Q: The target is a DUF1659 domain-containing protein from Rummeliibacillus: MATKTFEKGTLRIKFSTGVNTQGQMIEKTKAFQNVARDAQVENLAAVGTALASLFAHEWIGTGILMQESIQQ

The starting binder is this nanobody, numbered sequentially: QVQLVESGGGLVQAGGSLRLSCAASGFTSRILVMHWYRQAPGKEREWVAAILVLKGTTHYADSVKGRFTISRDNAKNTVYLQMNSLKPEDTAVYYCNVISISGGKILNDYWGQGTQVTVSA

Here is the predicted structure of the unmutated complex.
């Protein structure tokens, strides 16, 4: 019987360092490890906004990446 | 309904000034960047200037640096382009465009109808 095992969670903050000569936004991502499996999305959003306020660059958005393995 | 409405164009002599406005309304997405583009007859549309909405950081095409200033009114979702020391080569239709985000997706498909700027020698 196969099971899922949580391996890690990552908080990802997207920001812009500027606009290129064609008007396209330059996107970058900063990752923060050790997000808990059961972290509440509202709390993660608040943490992302707080961390983004420390950046010199323009905040685009906050996301999460959860990695799991399938065990057999 | 999403709308971008440009205004403030006109006929001006070389060396003169104009101030363009673009009012953005009806967006349910979060606006990230407001742009000005321009297109002269027979040419491709070219980027002119941008302002990043949150921090107010500005960027300019080399051809307009030092002559044009982009700014915005946070309360009204309105972006301005102050154009000084105008040259005949600045003659074009000027368009406003925004980059926005909704549900993690970047969107930039909305354009105004444009406002004509004509600079006579």
């Amino acid at each position: 019987m196969a099971t899922k095992t949580f391996e890690k969670g990552t908080l990802r903050i997207k920001f812009s360092t500027g606009v290129n000569t064609q008007g396209q936004m330059i996107e970058k991502t900063k990752a923060f490890q050790n997000v808990a499996r059961d972290a509440q999305v509202e709390n993660l959003a608040a943490v992302g906004t707080a961390l983004a306020s420390l950046f010199a660059h323009e905040w685009i958005g906050t996301g999460i990446l959860m990695q799991e393995s399938i065990q057999q | 309904q999403v709308q971008l409405v440009e205004s403030g164009g006109g006929l001006v002599q070389a060396g003169g000034s104009l101030r363009l406005s673009c009012a953005a309304s009806g967006f349910t997405s979060r606006i990230l960047v407001m742009h000005w583009y321009r297109q002269a007859p027979g040419k491709e549309r070219e980027w002119v200037a941008a302002i990043l909405v949150l921090k107010g950081t500005t960027h300019y095409a080399d051809s307009v640096k030092g002559r044009f200033t982009i700014s915005r009114d946070n309360a009204k979702n309105t972006v301005y382009l102050q154009m000084n020391s105008l040259k005949p080569e600045d003659t074009a239709v000027y368009y406003c465009n925004v980059i926005s985000i909704s549900g993690g997706k970047i969107l930039n498909d909305y354009w105004g109808q444009g406002t004509q700027v004509t600079v006579s020698a």

A: All structures and binding outcomes here are computed predictions, not measurements.

Q: The first trial puts Val33Tyr, Lys55Arg and His59Ser into the binder. Val33 rests on target Met25, Lys55 on target His57 and Glu58, and His59 on target Gly18 and Val19. Do these mutations hurt binding?

A: Yes, they hurt predicted binding, so the starting design remains the reference, the best so far. The variant has no reliable bound structure. Tyrosine may crowd target Met25, or serine may leave target Val19 uncovered, but the effects cannot be separated.

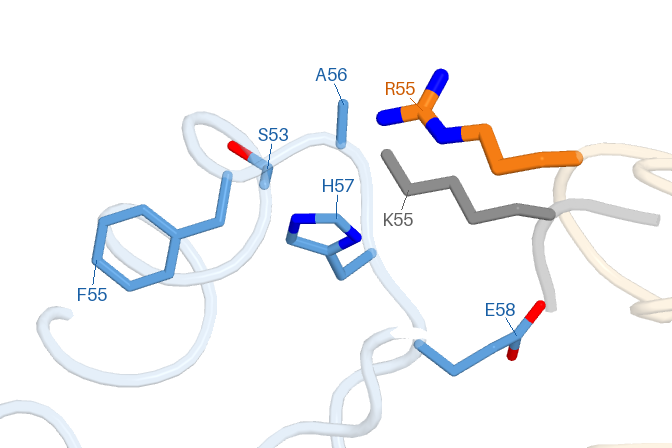
Lys55Arg near target Ala56, His57 and Glu58, with the old side chain gray, the new one orange and target residues blue. Dashes in these pictures mark polar contacts in a single prediction; the discussion ignores those that don't recur across predictions.

Q: Binder Leu52 and Leu54, in CDR2, both touch target Glu58, and Leu54 also meets target Trp59. Is Leu52Ile with Leu54Gly beneficial, detrimental or neutral?

A: Detrimental, by prediction, and the binder's placement is uncertain. Glycine removes a side chain and may loosen the loop, while isoleucine branches closer to the backbone and may fit differently.

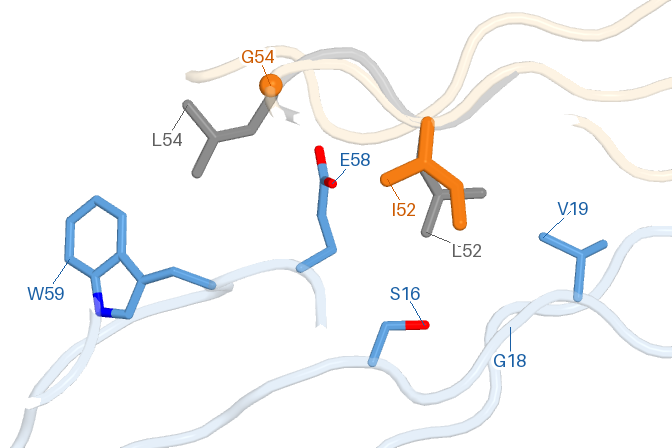
Leu52Ile and Leu54Gly overlaid on the reference pose, near target Val19, Glu58 and Trp59.

Q: Leu52Gln, Leu54Ile and Lys55Thr alter three binder residues gathered around target Glu58. Is binding gained or reduced?

A: Predicted binding is reduced, and no clear binding mode emerges. Possibly glutamine sacrifices nonpolar packing, and threonine gives up a long, positive side chain beside an acidic one.

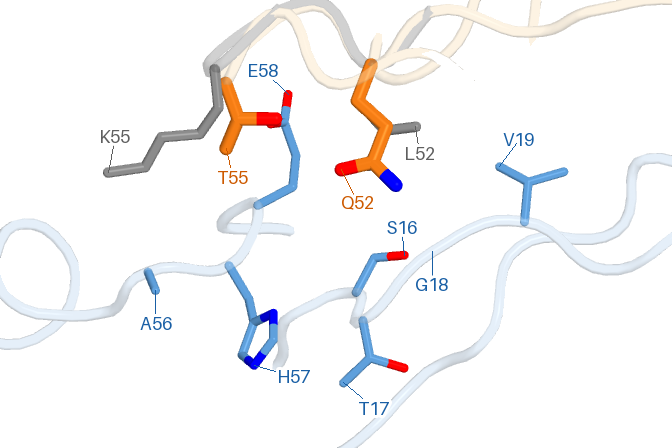
Leu52Gln and Lys55Thr overlaid on the reference pose, near target Val19, His57 and Glu58.

Q: Next come Leu52Phe, Lys55Arg and Leu107Phe. Leu52 touches only target Glu58, Lys55 meets target His57 and Glu58, and Leu107 in CDR3 has no lasting contact. Does this variant bind more poorly than the reference?

A: No, it is predicted to bind more strongly and becomes the reference. Phe52 spreads across target Ser16, Gly18, Val19, Met25 and Glu58, and Arg55 additionally reaches target Ala56. Phe107 finds no steady partner, and binder Val33 loses target Met25. The broad ring plausibly covers a surface that leucine could not, although this trial does not isolate it.

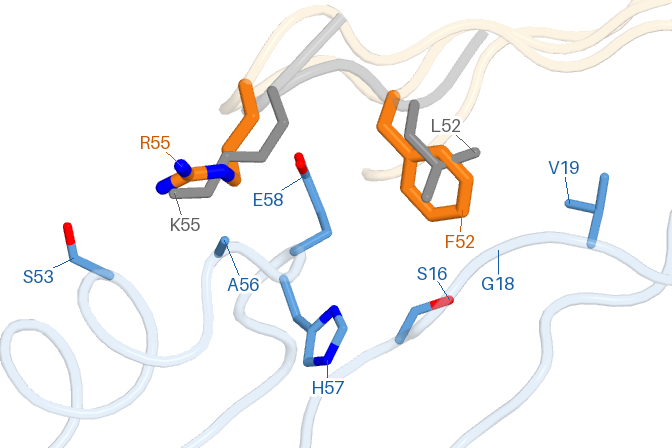
Lys55Arg and Leu52Phe with target Ser16, Val19, Ala56 and Glu58.

Q: Binder Leu32, in CDR1, lies against target Met25 and Ile60, while Leu54 contacts target Glu58. How would you characterise Leu32His with Leu54Asn?

A: Greatly impaired binding is predicted, with no trustworthy structure to inspect. Making both leucines polar at once may cost too much packing in this design, but neither mutation can be blamed alone.

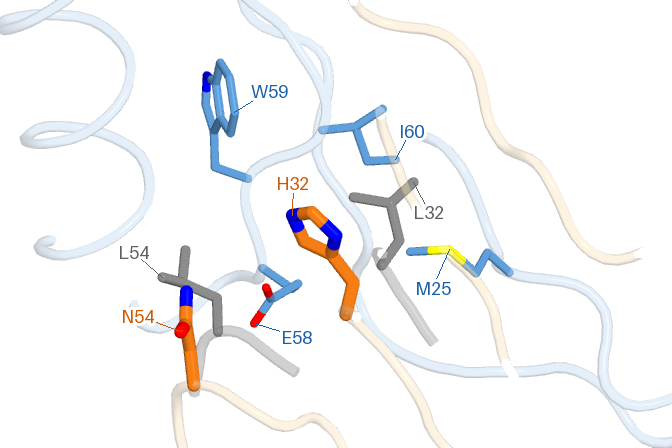
Leu32His and Leu54Asn with target Met25, Glu58, Trp59 and Ile60.

Q: Binder Arg30 leans on target Trp59 and hydrogen-bonds to the backbone of target Ile60, while Phe52 covers the patch around target Val19. Does Arg30Lys with Phe52Ile hurt binding?

A: Yes, predicted binding suffers badly, and the new contacts are uncertain. Lysine keeps the charge but lacks arginine's flat hydrogen-bonding group, and isoleucine stays nonpolar but lacks the ring. Shape may therefore matter beyond chemical class.

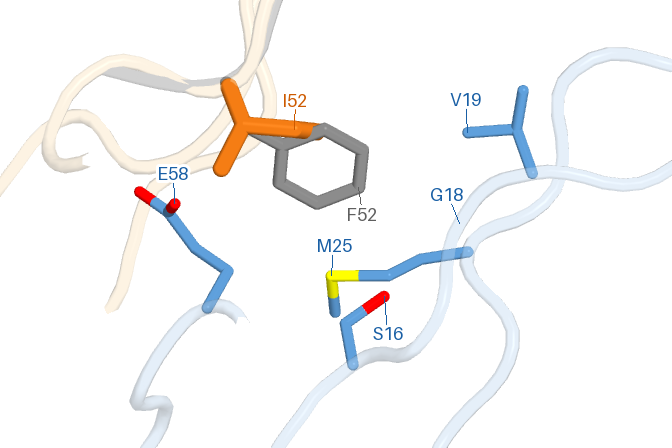
Phe52Ile overlaid on the reference pose, near target Ser16, Val19 and Met25.

Q: Binder Ala50 sits against target Val19, and Ile99 just grazes target Met25. Which label fits Ala50Val with Ile99Leu: beneficial, detrimental or neutral?

A: Strongly detrimental in the prediction. The binder cannot be placed reliably, so contacts offer no explanation. One possibility is that valine needs more room than target Val19 allows.

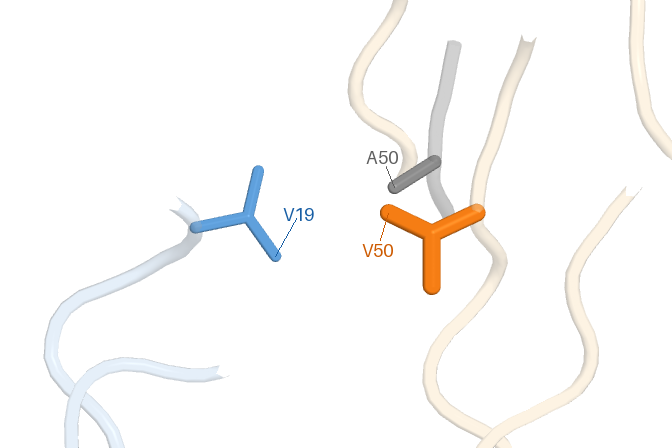
Ala50Val beside target Val19.

Q: Phe52Leu and Arg55Lys restore two starting residues, replacing the ring on target Val19 and the arginine along target Ala56 to Glu58. Is binding gained or reduced?

A: Modelled binding is sharply reduced, without a dependable pose. Only Leu107Phe now separates this variant from the start, which suggests that the earlier gain relied on Phe52, Arg55 or both.

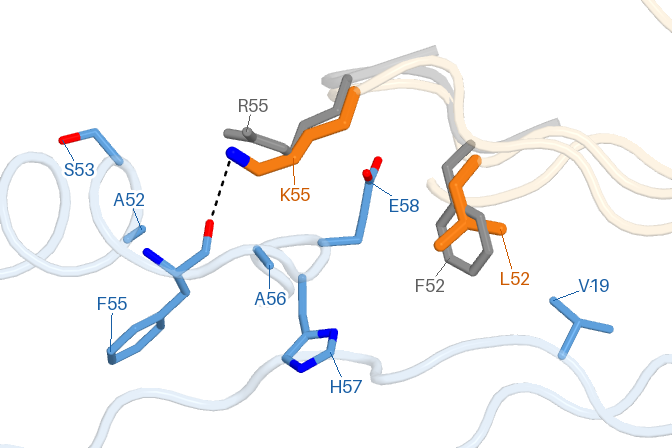
Arg55Lys and Phe52Leu with target Val19, Ala56, His57 and Glu58.

Q: Leu32His is now paired with Lys105Gly. Leu32 touches target Met25 and Ile60, and Lys105 in CDR3 has no regular partner. Would a colleague be justified in expecting poorer binding than the reference?

A: No, predicted binding is stronger, and both mutations carry forward. His32 keeps those contacts, touches target Glu58 and hydrogen-bonds to target Ser16. Binder Val33 regains target Met25, while binder Tyr37 loses its bond to the backbone of target Gln22. Histidine may suit this partly polar site because it can both pack and hydrogen-bond. Its poor showing alongside Leu54Asn suggests that context matters.

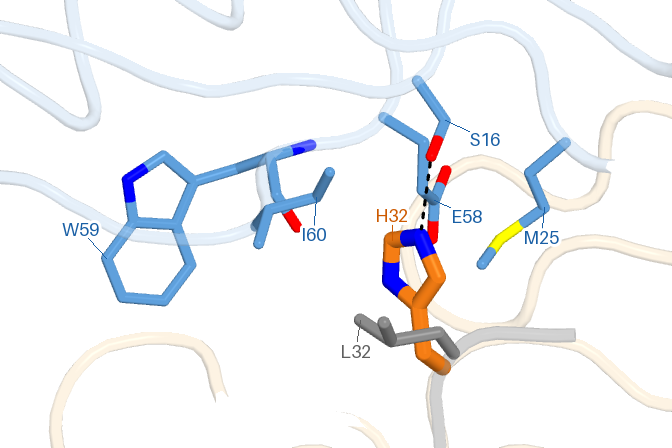
Leu32His with target Ser16, Met25, Glu58 and Ile60.

Q: Binder Arg30 bonds to the backbone of target Trp59 and Ile60, Phe52 covers target Val19 and its neighbours, and Leu54 touches target Glu58 and Trp59. Characterise the outcome of Arg30Trp, Phe52Gln and Leu54His.

A: Computed binding is severely impaired, and no convincing complex forms. Losing arginine's hydrogen bonds and the phenyl ring together is a plausible cause, though the histidine could also contribute.

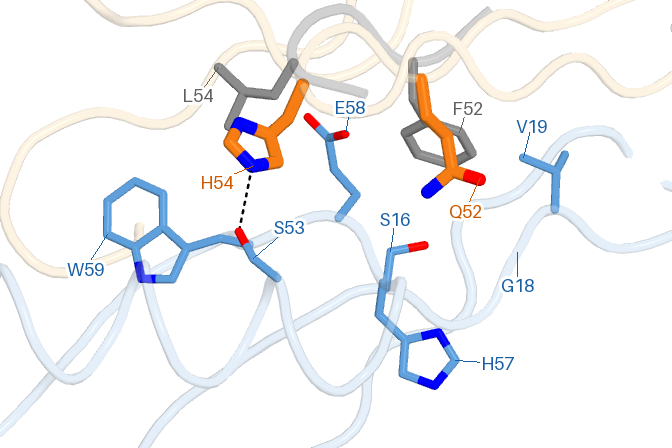
Phe52Gln and Leu54His with target Ser16, Val19, Glu58 and Trp59.

Q: Binder Val33 touches target Met25, Leu54 meets target Glu58 and Trp59, and Gly105 has no stable contact. Do Val33Leu, Leu54Phe and Gly105Glu hurt binding?

A: No, predicted binding is essentially unchanged, and the reference stays. Leu33 keeps target Met25, Phe54 extends to target Thr49, Ala52 and Ser53, and Glu105 forms a salt bridge with target Lys14. Elsewhere, binder His35 and Thr57 gain hydrogen bonds while Arg30 and Val53 lose some. The gains and losses may cancel, and exposed salt bridges often contribute little.

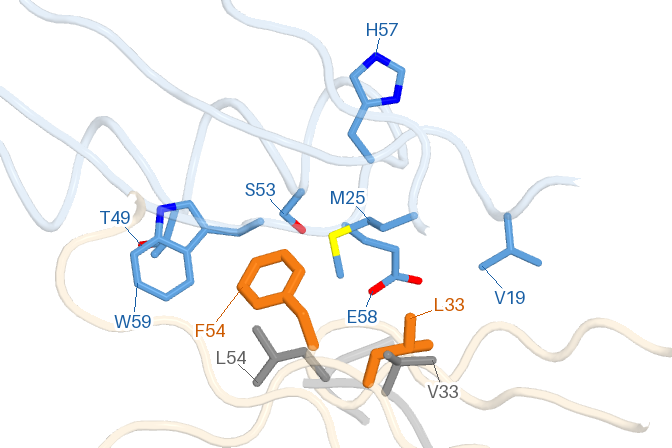
Leu54Phe and Val33Leu with target Met25, Thr49, Ser53 and Trp59.

Q: Ser29Gly, Thr57His and Asp109Pro change one residue in each CDR, none in steady contact with the target. Is the set beneficial, detrimental or neutral?

A: Beneficial, as modelled, and it becomes the reference. Binder His57 only brushes target Ala56, and Gly29 and Pro109 make no lasting contact. However, binder Arg55 now hydrogen-bonds to the backbone of target Phe55 and His57, giving up its packing on the latter. Binder His35 gains target Val19, and Leu54 loses target Trp59. The benefit may be indirect, through altered loop shape.

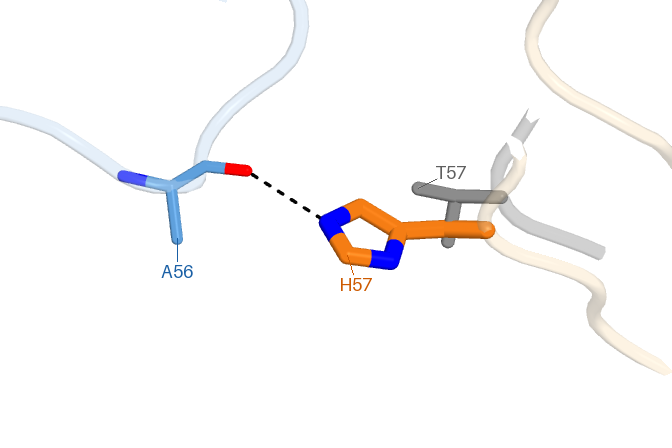
Binder Thr57His beside target Ala56.

Q: Binder His32 hydrogen-bonds to target Ser16, the Val53 backbone to target Glu58, and Arg55 to the backbone of target Phe55 and His57. Is binding gained or reduced with His32Leu, Val53Pro and Arg55Leu?

A: It is predicted to be greatly reduced. Leu32 still lies against target Met25 and Ile60, and Leu55 retains target Glu58, but all the bonds you name disappear, as does the one from binder Leu54 to target Glu58. Leucine's side chain cannot hydrogen-bond and proline has no backbone NH, which probably explains the decline despite some new contacts elsewhere.

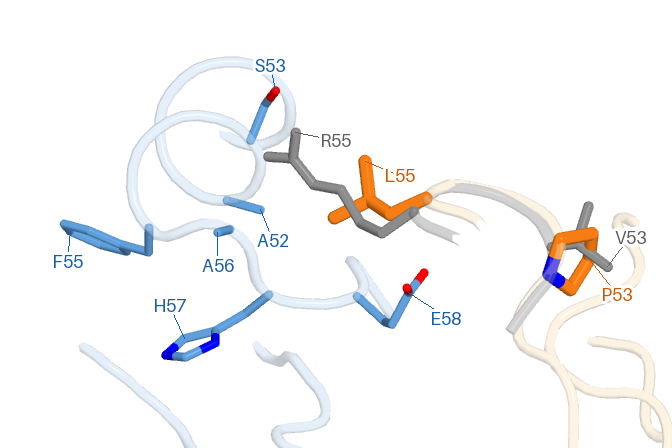
Arg55Leu and Val53Pro with target Phe55, Ala56, His57 and Glu58.

Q: Binder Val33 rests on target Met25, and Leu54 meets target Glu58 through both packing and a backbone hydrogen bond. In your opinion, does Val33Ile with Leu54Asn bind less well than the reference?

A: No, it is expected to bind more strongly, and it becomes the reference. Ile33 keeps target Met25, and Asn54 keeps the backbone bond without the packing. Binder Arg55 adds a bond to the backbone of target Ala52, while Val53 loses target Glu58 and His35 loses target Val19. Leucine's packing seems dispensable here, although asparagine appeared in an earlier setback and the credit could belong to Ile33.

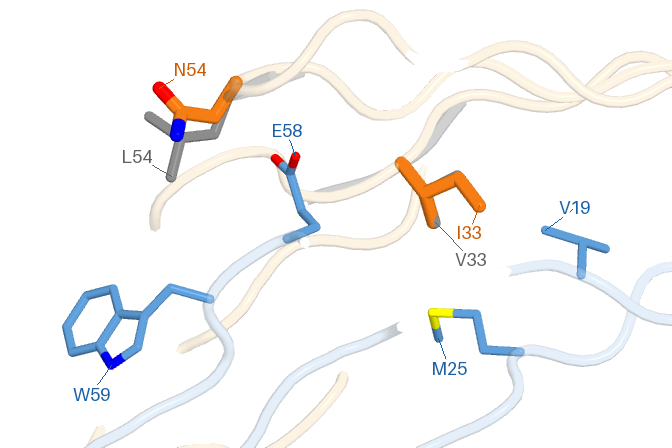
Leu54Asn and Val33Ile with target Val19, Met25, Glu58 and Trp59.

Q: Binder Phe52 covers the patch around target Val19, Asn54 bonds to target Glu58, and Ile101 touches target Ile60. How would you characterise Phe52Gly, Asn54Ala and Ile101Leu?

A: Heavily impaired binding is predicted, with the arrangement unresolved. Glycine would leave a gap where the ring was, making it the likeliest cause, though the other mutations may add to it.

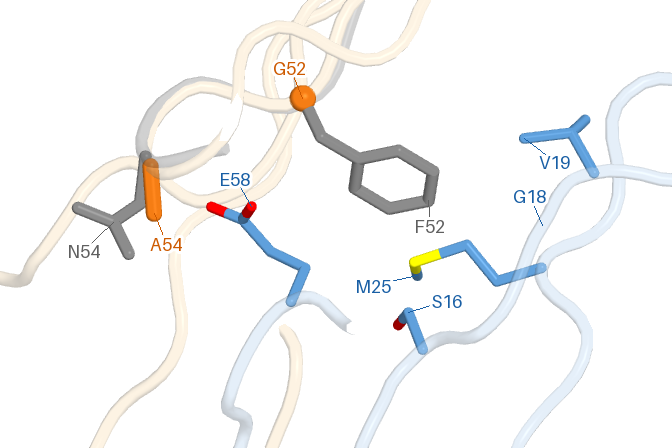
Phe52Gly and Asn54Ala overlaid on the reference pose, near target Val19, Met25 and Glu58.

Q: Binder Ile33 and Phe52 both touch target Met25, with the ring also covering target Ser16, Gly18, Val19 and Glu58. Does Ile33Thr with Phe52Leu hurt binding?

A: Yes, predicted binding falls steeply, and no reliable pose is found. A more polar residue and a smaller one probably thin the nonpolar cover over the same patch.

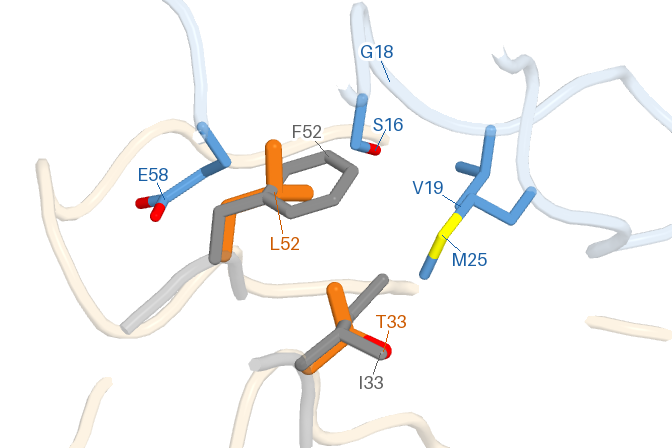
Phe52Leu and Ile33Thr with target Ser16, Gly18, Val19 and Met25.

Q: Which design is best overall?

A: The reference established by Val33Ile and Leu54Asn, which is predicted to bind far better than the start, with a confidently modelled interface. It also carries Ser29Gly, Leu32His, Leu52Phe, Lys55Arg, Thr57His, Lys105Gly, Leu107Phe and Asp109Pro.

Its sequence is: QVQLVESGGGLVQAGGSLRLSCAASGFTGRIHIMHWYRQAPGKEREWVAAIFVNRGHTHYADSVKGRFTISRDNAKNTVYLQMNSLKPEDTAVYYCNVISISGGGIFNPYWGQGTQVTVSA

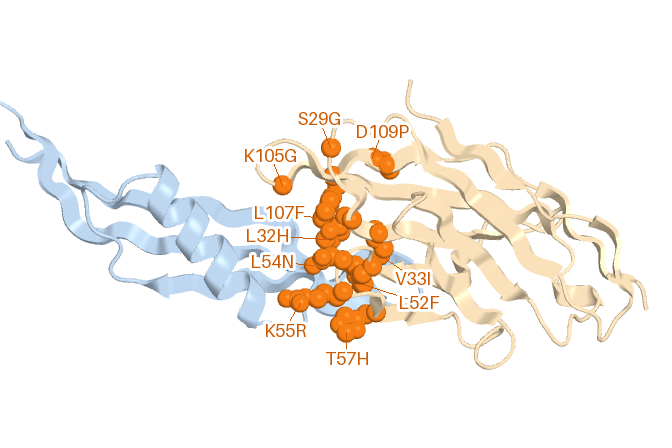
The final complex, with the target pale blue, the binder pale orange and side chains that differ from the start as orange spheres.

Q: What does this target want from a binder?

A: The predictions favor nonpolar cover over target Val19, Met25 and Ile60, bordered by hydrogen bonds. On the binder, that means an aromatic Phe52, supported by Ile33, Trp47, His59, Ile99, Ile101 and Phe107, with a histidine at 32 that can both pack and bond to target Ser16. They also favor arginines at binder positions 30 and 55 to engage the target's backbone, and a CDR2 backbone able to bond to target Glu58. Binder position 54 accepts varied side chains, depending on context.

They disfavor combinations that remove the ring at binder position 52, replace either arginine, put proline at 53 or enlarge Ala50. Because every trial combines mutations, each of these preferences remains an inference.